# An antibody Fv against cobaltochelatase subunit CobS

The target, cobaltochelatase subunit CobS (possibly a single domain of it): MIKVAALTRKGFIAGDISSVMSPRTVIHWAENSQIFKDVGYSFRVTFLNKCDDVEKNTIAEYYQRCFGEDLPESLINIQI

The starting Fv: VH: QVKLVQSGAEVKKPGASVKVSCKASGYSFTNYYFAWVRQAPGQGLEWIGEIYPGSGNTNYAQKFQGRATMTADTSTSTVYMELSSLRSEDTAVYYCAREKDRSAALGVWGQGTTVTVSS VL: DIQMTQSPSSLSASVGDRVTITCQASQDISNYLNWYQQKPGKAPKLLIYYASRLQSGVPSRFSGSGSGTDYTFTISSLQPEDIATYYCQQDYSITVTFGGGTKVEIK

Structure prediction before any mutation:
Amino acid sequence: MIKVAALTRKGFIAGDISSVMSPRTVIHWAENSQIFKDVGYSFRVTFLNKCDDVEKNTIAEYYQRCFGEDLPESLINIQI
Amino acid sequence: QVKLVQSGAEVKKPGASVKVSCKASGYSFTNYYFAWVRQAPGQGLEWIGEIYPGSGNTNYAQKFQGRATMTADTSTSTVYMELSSLRSEDTAVYYCAREKDRSAALGVWGQGTTVTVSS
Amino acid sequence: DIQMTQSPSSLSASVGDRVTITCQASQDISNYLNWYQQKPGKAPKLLIYYASRLQSGVPSRFSGSGSGTDYTFTISSLQPEDIATYYCQQDYSITVTFGGGTKVEIK
Repeated sequence: MIKVAALTRKGFIAGDISSVMSPRTVIHWAENSQIFKDVGYSFRVTFLNKCDDVEKNTIAEYYQRCFGEDLPESLINIQI
Repeated sequence: QVKLVQSGAEVKKPGASVKVSCKASGYSFTNYYFAWVRQAPGQGLEWIGEIYPGSGNTNYAQKFQGRATMTADTSTSTVYMELSSLRSEDTAVYYCAREKDRSAALGVWGQGTTVTVSS
Repeated sequence: DIQMTQSPSSLSASVGDRVTITCQASQDISNYLNWYQQKPGKAPKLLIYYASRLQSGVPSRFSGSGSGTDYTFTISSLQPEDIATYYCQQDYSITVTFGGGTKVEIK
């Protein structure tokens, strides 16, 4: 999580993206990951979905670079 | 266009509880944190806490932990804040606010709800 | 909690004057600082986010700067409609805090 936030901060400062993750945003992501039991889904709904559409692929690549996997679909999985 | 419309003014006695509502209209309700901020007469802004309606996740300022309870109803796009064990110091205007896109800054504000606590 | 110390608490200035308000955090908040305007009887309005980024629709006479613990809000040429109280606010930590506010009046 911290590495993804650092990449967004670098991109934001450089002008490559218009969204940034703060330490507060990282804590929100962590808290929602525990509730949803899905780190990738929580990244999508906590941060990625609120980003500019043209920047979403770049920001998703930050996640993939740090986690070594693609982002899951935006669907909520209910485990019963 | 997002709008936040809050419930009407309340007058309460010490020891009572108050529940303020904030109805959101617009595209998305569940993807944003909603904050509650109060302002006592002639005083500054004070953050009470927040809720993420998509998960029900809440965070409270330490001062309000145990007295404030925030809930959301996704079917009506409404967030609620309940404050218990009211004291005269709780007399304030209570605002709801939603974070903007691209940052956590509070970009959209309700009109405020006046809560008066008097004996 | 991160304490936000805002100064001055009030000021009076003439139309056209440059107005400067400062905000100091009790720790490094890495530019996660916002500025709000509140007119009497109204809800606060976001002007500046991330220390220096202008919110959409906000006049360019408003600006923000600073880093670390020390931040500055500037009105380059005060207008009559700028009579308000201005607040800084950090959103670095999970617990959000506001500065005490600065009341701006016209002489």

The site combined helical residues, including Arg9, Phe12, Arg24, His28, Glu31, Asn32 and Lys50, with a loop from Ser18 to Ser22. All structures and binding effects here were computed, and none was measured.

Binder residues are marked VH or VL, and unmarked residues belong to CobS. Numbering is sequential along each chain, following no antibody scheme. Each step made swaps in the parent sequence, the best design up to that point.

## The VH loops and the VL tyrosines

Step 1 made VH N59Y, where the asparagine had hydrogen-bonded to Glu31. The swap was predicted to make the Fv bind worse. The tyrosine found no lasting contact and VL lost hydrogen bonds to Arg9, suggesting that the short amide suited Glu31 better than a bulky ring.

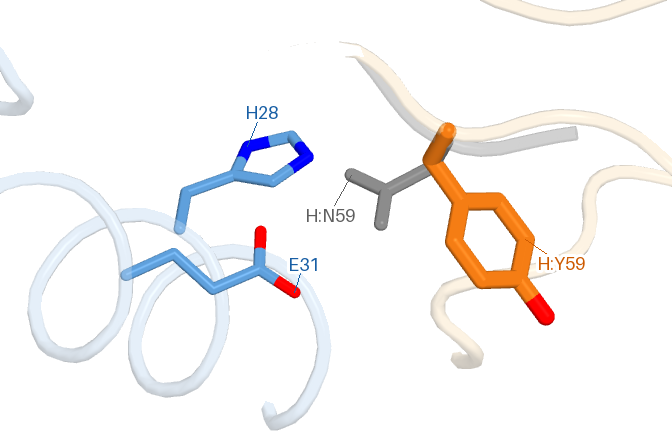
VH N59Y, with the old side chain gray, the new one orange, and target His28 and Glu31 blue. Dashes in these pictures mark polar contacts in a single prediction; some don't hold up in repeat predictions, and the text doesn't count them.

Step 2 paired VH Y33W with VL Y50P. VH Tyr33 had rested against His28 and hydrogen-bonded to Asn32, while VL Tyr50 had bonded to Arg9 and touched Phe12 and Val20. The pair seemed to diminish predicted affinity greatly. No reliable binding arrangement emerged, so contacts could not explain why.

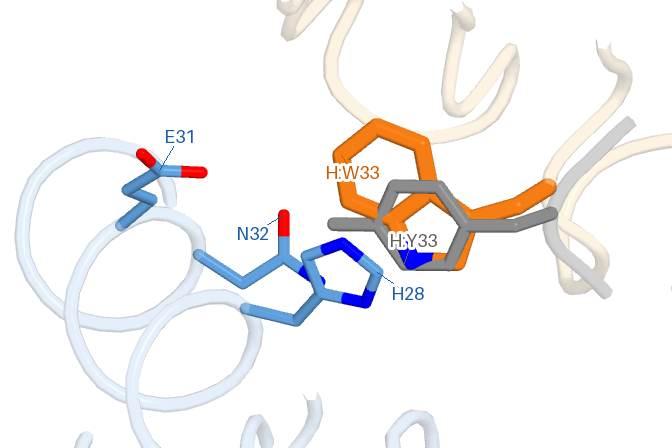
VH Y33W beside His28, Glu31 and Asn32.

Step 3 combined VH Y52L and VH K100G. The tyrosine had touched Asn32 and hydrogen-bonded to the Val45 backbone, and the lysine had no regular partner. In the prediction these swaps helped binding, and both entered the parent sequence. The leucine only grazed Asn32 and Val45, the glycine grazed Lys50, and VH Asn31 reached Asn49, while VH Arg102 lost its salt bridge to Asp52. Removing a positive charge near Lys50 may have helped, though neither swap was tested alone.

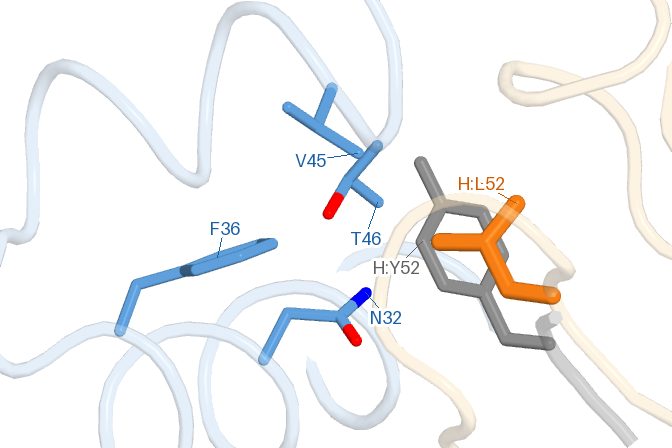
VH Y52L among Asn32, Phe36, Val45 and Thr46.

Step 4 made VH Y33L at the His28 and Asn32 contact, VL R53L at the Phe12 contact, and VL Y92S, whose tyrosine had touched Pro23 and shared a backbone hydrogen bond with Arg24. Computed binding was much weakened relative to the parent sequence. The complex could not be modelled reliably, leaving the cause unclear.

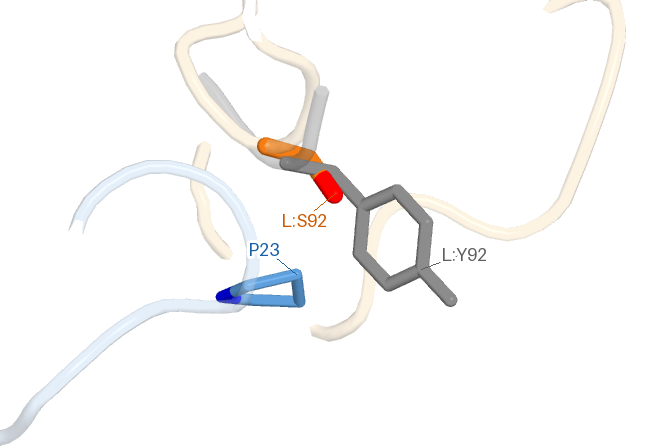
VL Y92S beside Pro23.

Step 5 tried VH L52V, shortening the leucine that had grazed Asn32 and Val45. By the model's account, this likely diminished binding. The valine brushed only Asn32, and VH Asn31 traded Asn49 for Val45. Leucine perhaps offered useful reach without tyrosine's bulk.

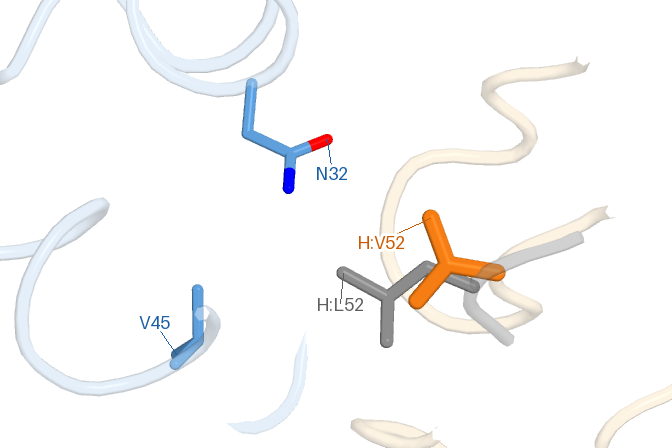
VH L52V near Asn32 and Val45.

Step 6 swapped three tyrosines: VH Y32L at Lys50, VH Y33R at His28 and Asn32, and VL Y50L at Arg9 and Phe12. Together they were predicted to make the Fv bind far worse. The Fv shifted, and neither leucine held a contact. The arginine bonded to His28 and formed a salt bridge with Glu31, which apparently could not repay the loss of the rings.

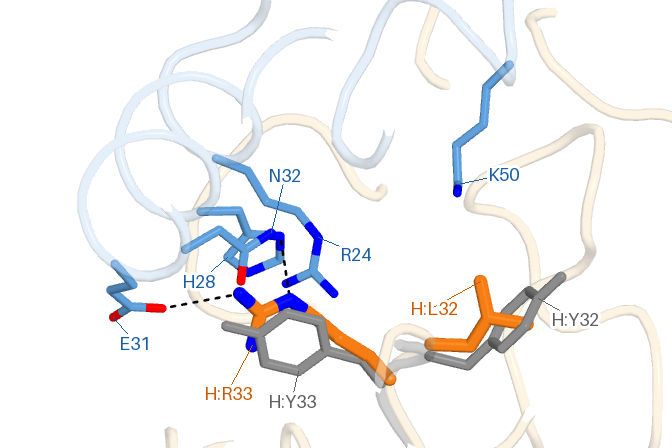
VH Y33R and VH Y32L near Arg24, His28, Glu31, Asn32 and Lys50, with the old binder laid onto the new pose.

## The Ser18 loop and the flanking helices

Step 7 combined VH R102E, VL Y50F and VL I94L. The arginine had touched Ser18, the tyrosine Arg9 and Phe12, and the isoleucine Arg24, Ile27 and His28. The set seemed to enhance modelled affinity, and all three were carried forward. VH Glu102 gained a backbone hydrogen bond with Val20, VL Phe50 lay against Arg9, Phe12 and Ile13, and VL Leu94 kept Arg24 and Ile27. A ring without a hydroxyl may have suited the greasy Phe12 patch, but the credit could not be divided.

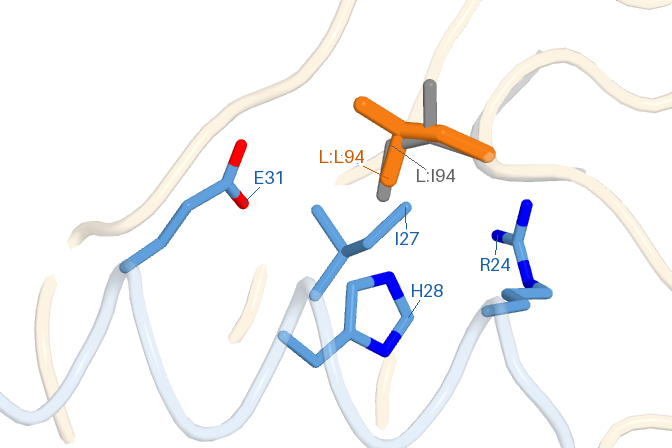
VL I94L near Arg24, Ile27, His28 and Glu31.

Step 8 paired VH S55Y with VL Y92E. The serine had hydrogen-bonded to Asn32 and touched Ile35 and Phe36, and the tyrosine had met Pro23 and Arg24. In the prediction, the pair hurt binding badly. VL Glu92 preserved the old contacts, whereas VH Tyr55 lost the Asn32 bond, a plausible source of the cost.

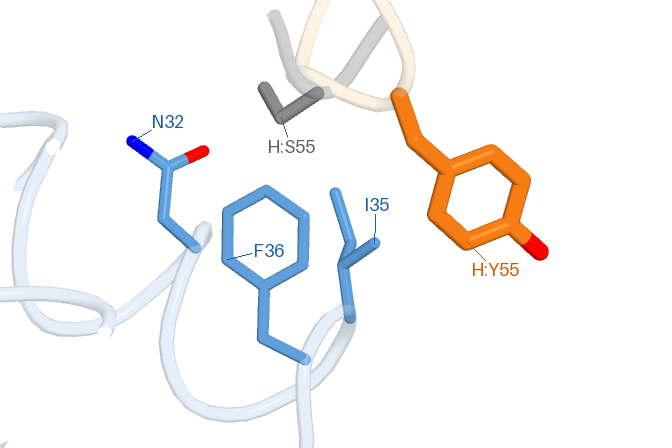
VH S55Y beside Asn32, Ile35 and Phe36.

Step 9 made VH N31T and VL N31R, whose asparagines had respectively touched Asn49 and brushed Arg9. Computed binding was weakened relative to the parent sequence. The threonine met Val45 instead, the arginine found no partner, and VH lost backbone bonds to Ser19 and Val20. That loosening, or repulsion from Arg9, may have been responsible.

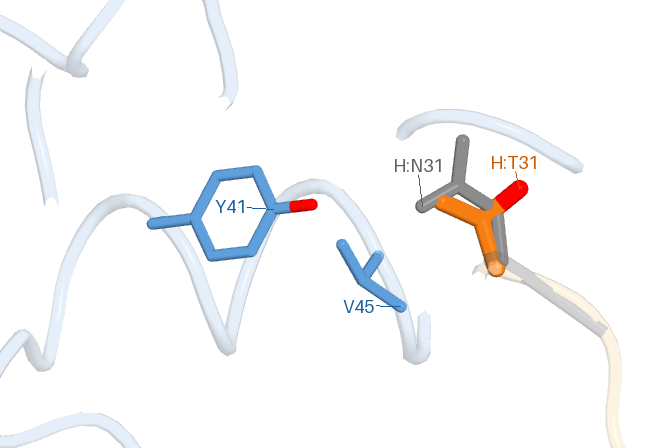
VH N31T near Tyr41 and Val45, with the old binder laid onto the new pose.

## The helical face around His28 and Asn32

Step 10 combined VH Y33L, VH G54Y and VL S93G. The tyrosine had held His28 and Asn32, the glycine had skimmed Phe36, and the serine had made a backbone hydrogen bond to Arg24. According to the model, these likely diminished binding greatly. VH Tyr54 gained contacts with Phe36, Tyr41 and Val45, but VH Leu33 lost Asn32, VL Gly93 only brushed Arg24, and VH Asn59 released Glu31. Added packing seemingly could not replace those hydrogen bonds.

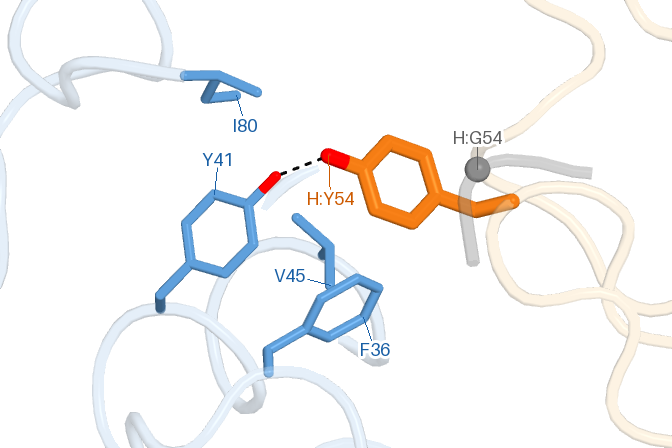
VH G54Y among Phe36, Tyr41, Val45 and Ile80.

Step 11 made VH N31S at Asn49, VH Y33S at His28 and Asn32, and VL F50L at Arg9, Phe12 and Ile13. The swaps were predicted to make the Fv bind far worse. VH Ser31 touched Asn49 and Lys50, VH Ser33 lost its hold, and VL Leu50 met only Phe12 and Val20. The missing aromatic surfaces probably mattered.

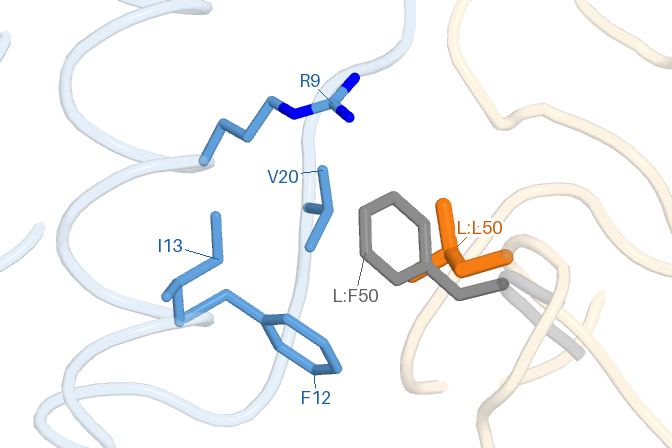
VL F50L among Arg9, Phe12, Ile13 and Val20.

Step 12 tried VH E50L alone, replacing a salt bridge to Arg24 and a hydrogen bond to His28. It seemed to diminish predicted affinity sharply. The model could not place the Fv with confidence, plausibly because leucine could supply neither interaction.

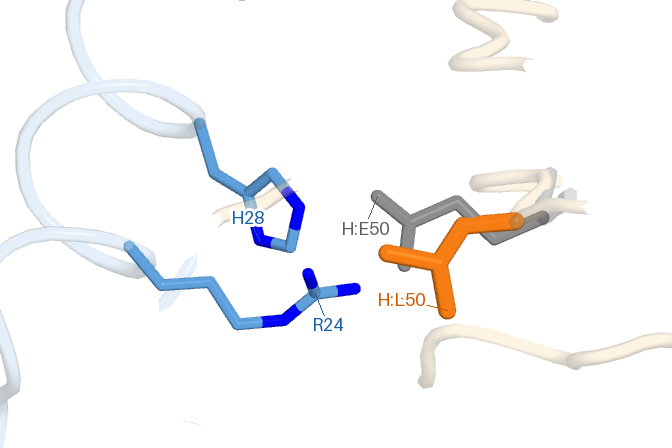
VH E50L near Arg24 and His28, with the variant laid onto the earlier design's pose.

Step 13 made S55L, N57W and D101Y, all in VH. The serine had bonded to Asn32, the asparagine to Glu31, and the aspartate had made a backbone bond to Ser19. In the prediction, the set hurt binding severely. No trustworthy structure resulted, so crowding of the polar contacts remained only a guess.

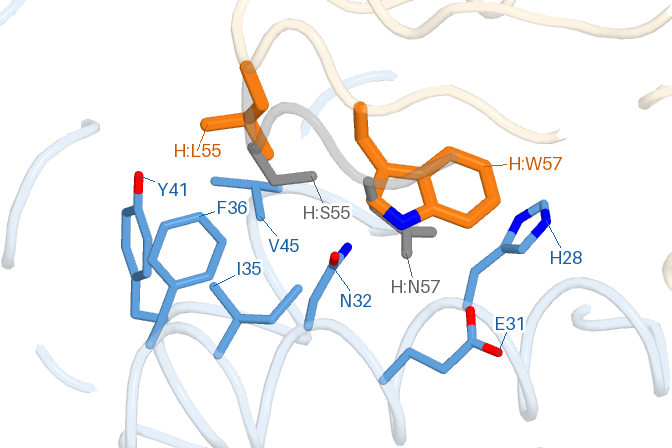
VH S55L and VH N57W near His28, Glu31, Asn32, Ile35 and Phe36.

## Around Pro23 and Arg24

Step 14 combined the reversions VH E102R and VL L94I with VL N31G. The glutamate had met Ser18 and Val20, the leucine Arg24 and Ile27, and the asparagine had brushed Arg9. Computed binding was weakened relative to the parent sequence. Both reverted positions kept their contacts, while the glycine had none and VL Phe50 lost Ile13. These small changes gave no clear explanation.

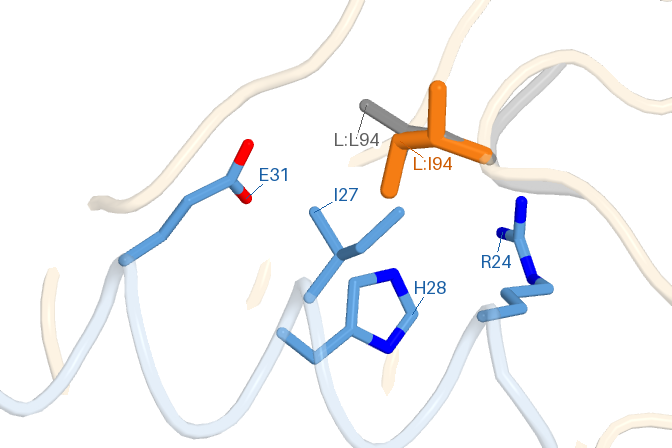
VL L94I near Arg24, Ile27, His28 and Glu31.

Step 15 tried VH A104G, at an alanine that had only skimmed Arg24. By the model's account, it likely enhanced binding, and it joined the parent sequence. The glycine made no lasting contact and VH Glu102 lost Ser18, so contacts did not explain the gain. Glycine may have let the loop settle more comfortably.

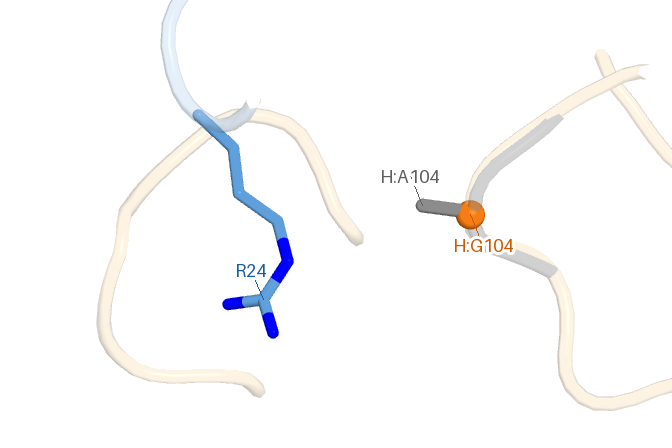
VH A104G near Arg24.

Step 16 tried VL Y92E alone, where the tyrosine had touched Pro23 and shared a backbone bond with Arg24. The Fv was predicted to bind about the same, and the parent sequence was retained. Both contacts survived, suggesting that neither needed the ring. This pointed to VH S55Y as the costly swap in step 8, although that parent sequence still had VH Ala104.

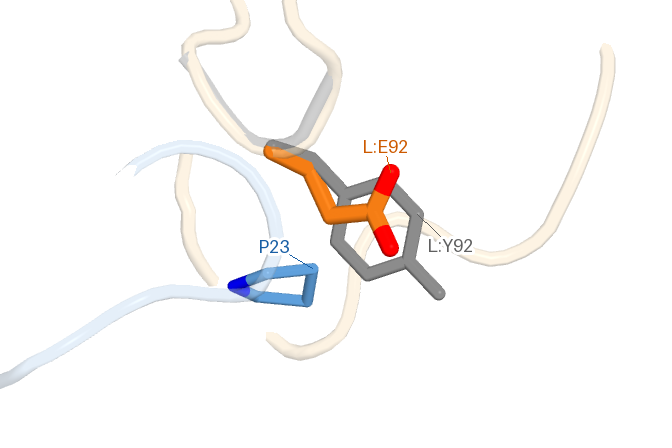
VL Y92E beside Pro23.

## The whole interface

The best design carried VH Y52L, K100G, R102E and A104G with VL Y50F and I94L. It was predicted to bind far better than the starting Fv, through a confidently modelled interface.

Its sequence: VH: QVKLVQSGAEVKKPGASVKVSCKASGYSFTNYYFAWVRQAPGQGLEWIGEILPGSGNTNYAQKFQGRATMTADTSTSTVYMELSSLRSEDTAVYYCAREGDESGALGVWGQGTTVTVSS VL: DIQMTQSPSSLSASVGDRVTITCQASQDISNYLNWYQQKPGKAPKLLIYFASRLQSGVPSRFSGSGSGTDYTFTISSLQPEDIATYYCQQDYSLTVTFGGGTKVEIK

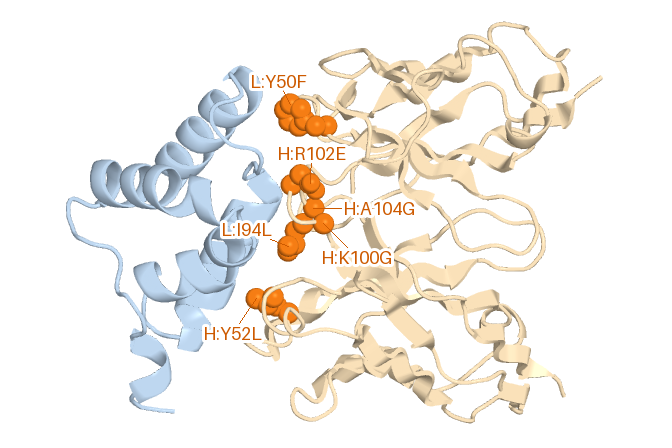
The final complex, with CobS pale blue, the Fv pale orange, and side chains that differ from the start as orange spheres.

Along the helix from Arg24 to Phe36, the predictions favored well-matched polar partners: acidic VH Glu50 for Arg24 and His28, compact VH Asn59 for Glu31, and probably small VH Ser55 for Asn32. They also favored VH Tyr33 against His28 and an aromatic ring at VL position 50 against Phe12, although those positions only ever changed alongside others.

Elsewhere, they favored leucine over valine at VH position 52, glycine at VH position 104, and intact backbone bonds to Ser19, Val20 and Arg24, while VL position 92 tolerated glutamate. They argued against removing the acid facing Arg24, shrinking the rings facing His28 and Phe12, or replacing small hydrogen-bonding residues with bulky ones.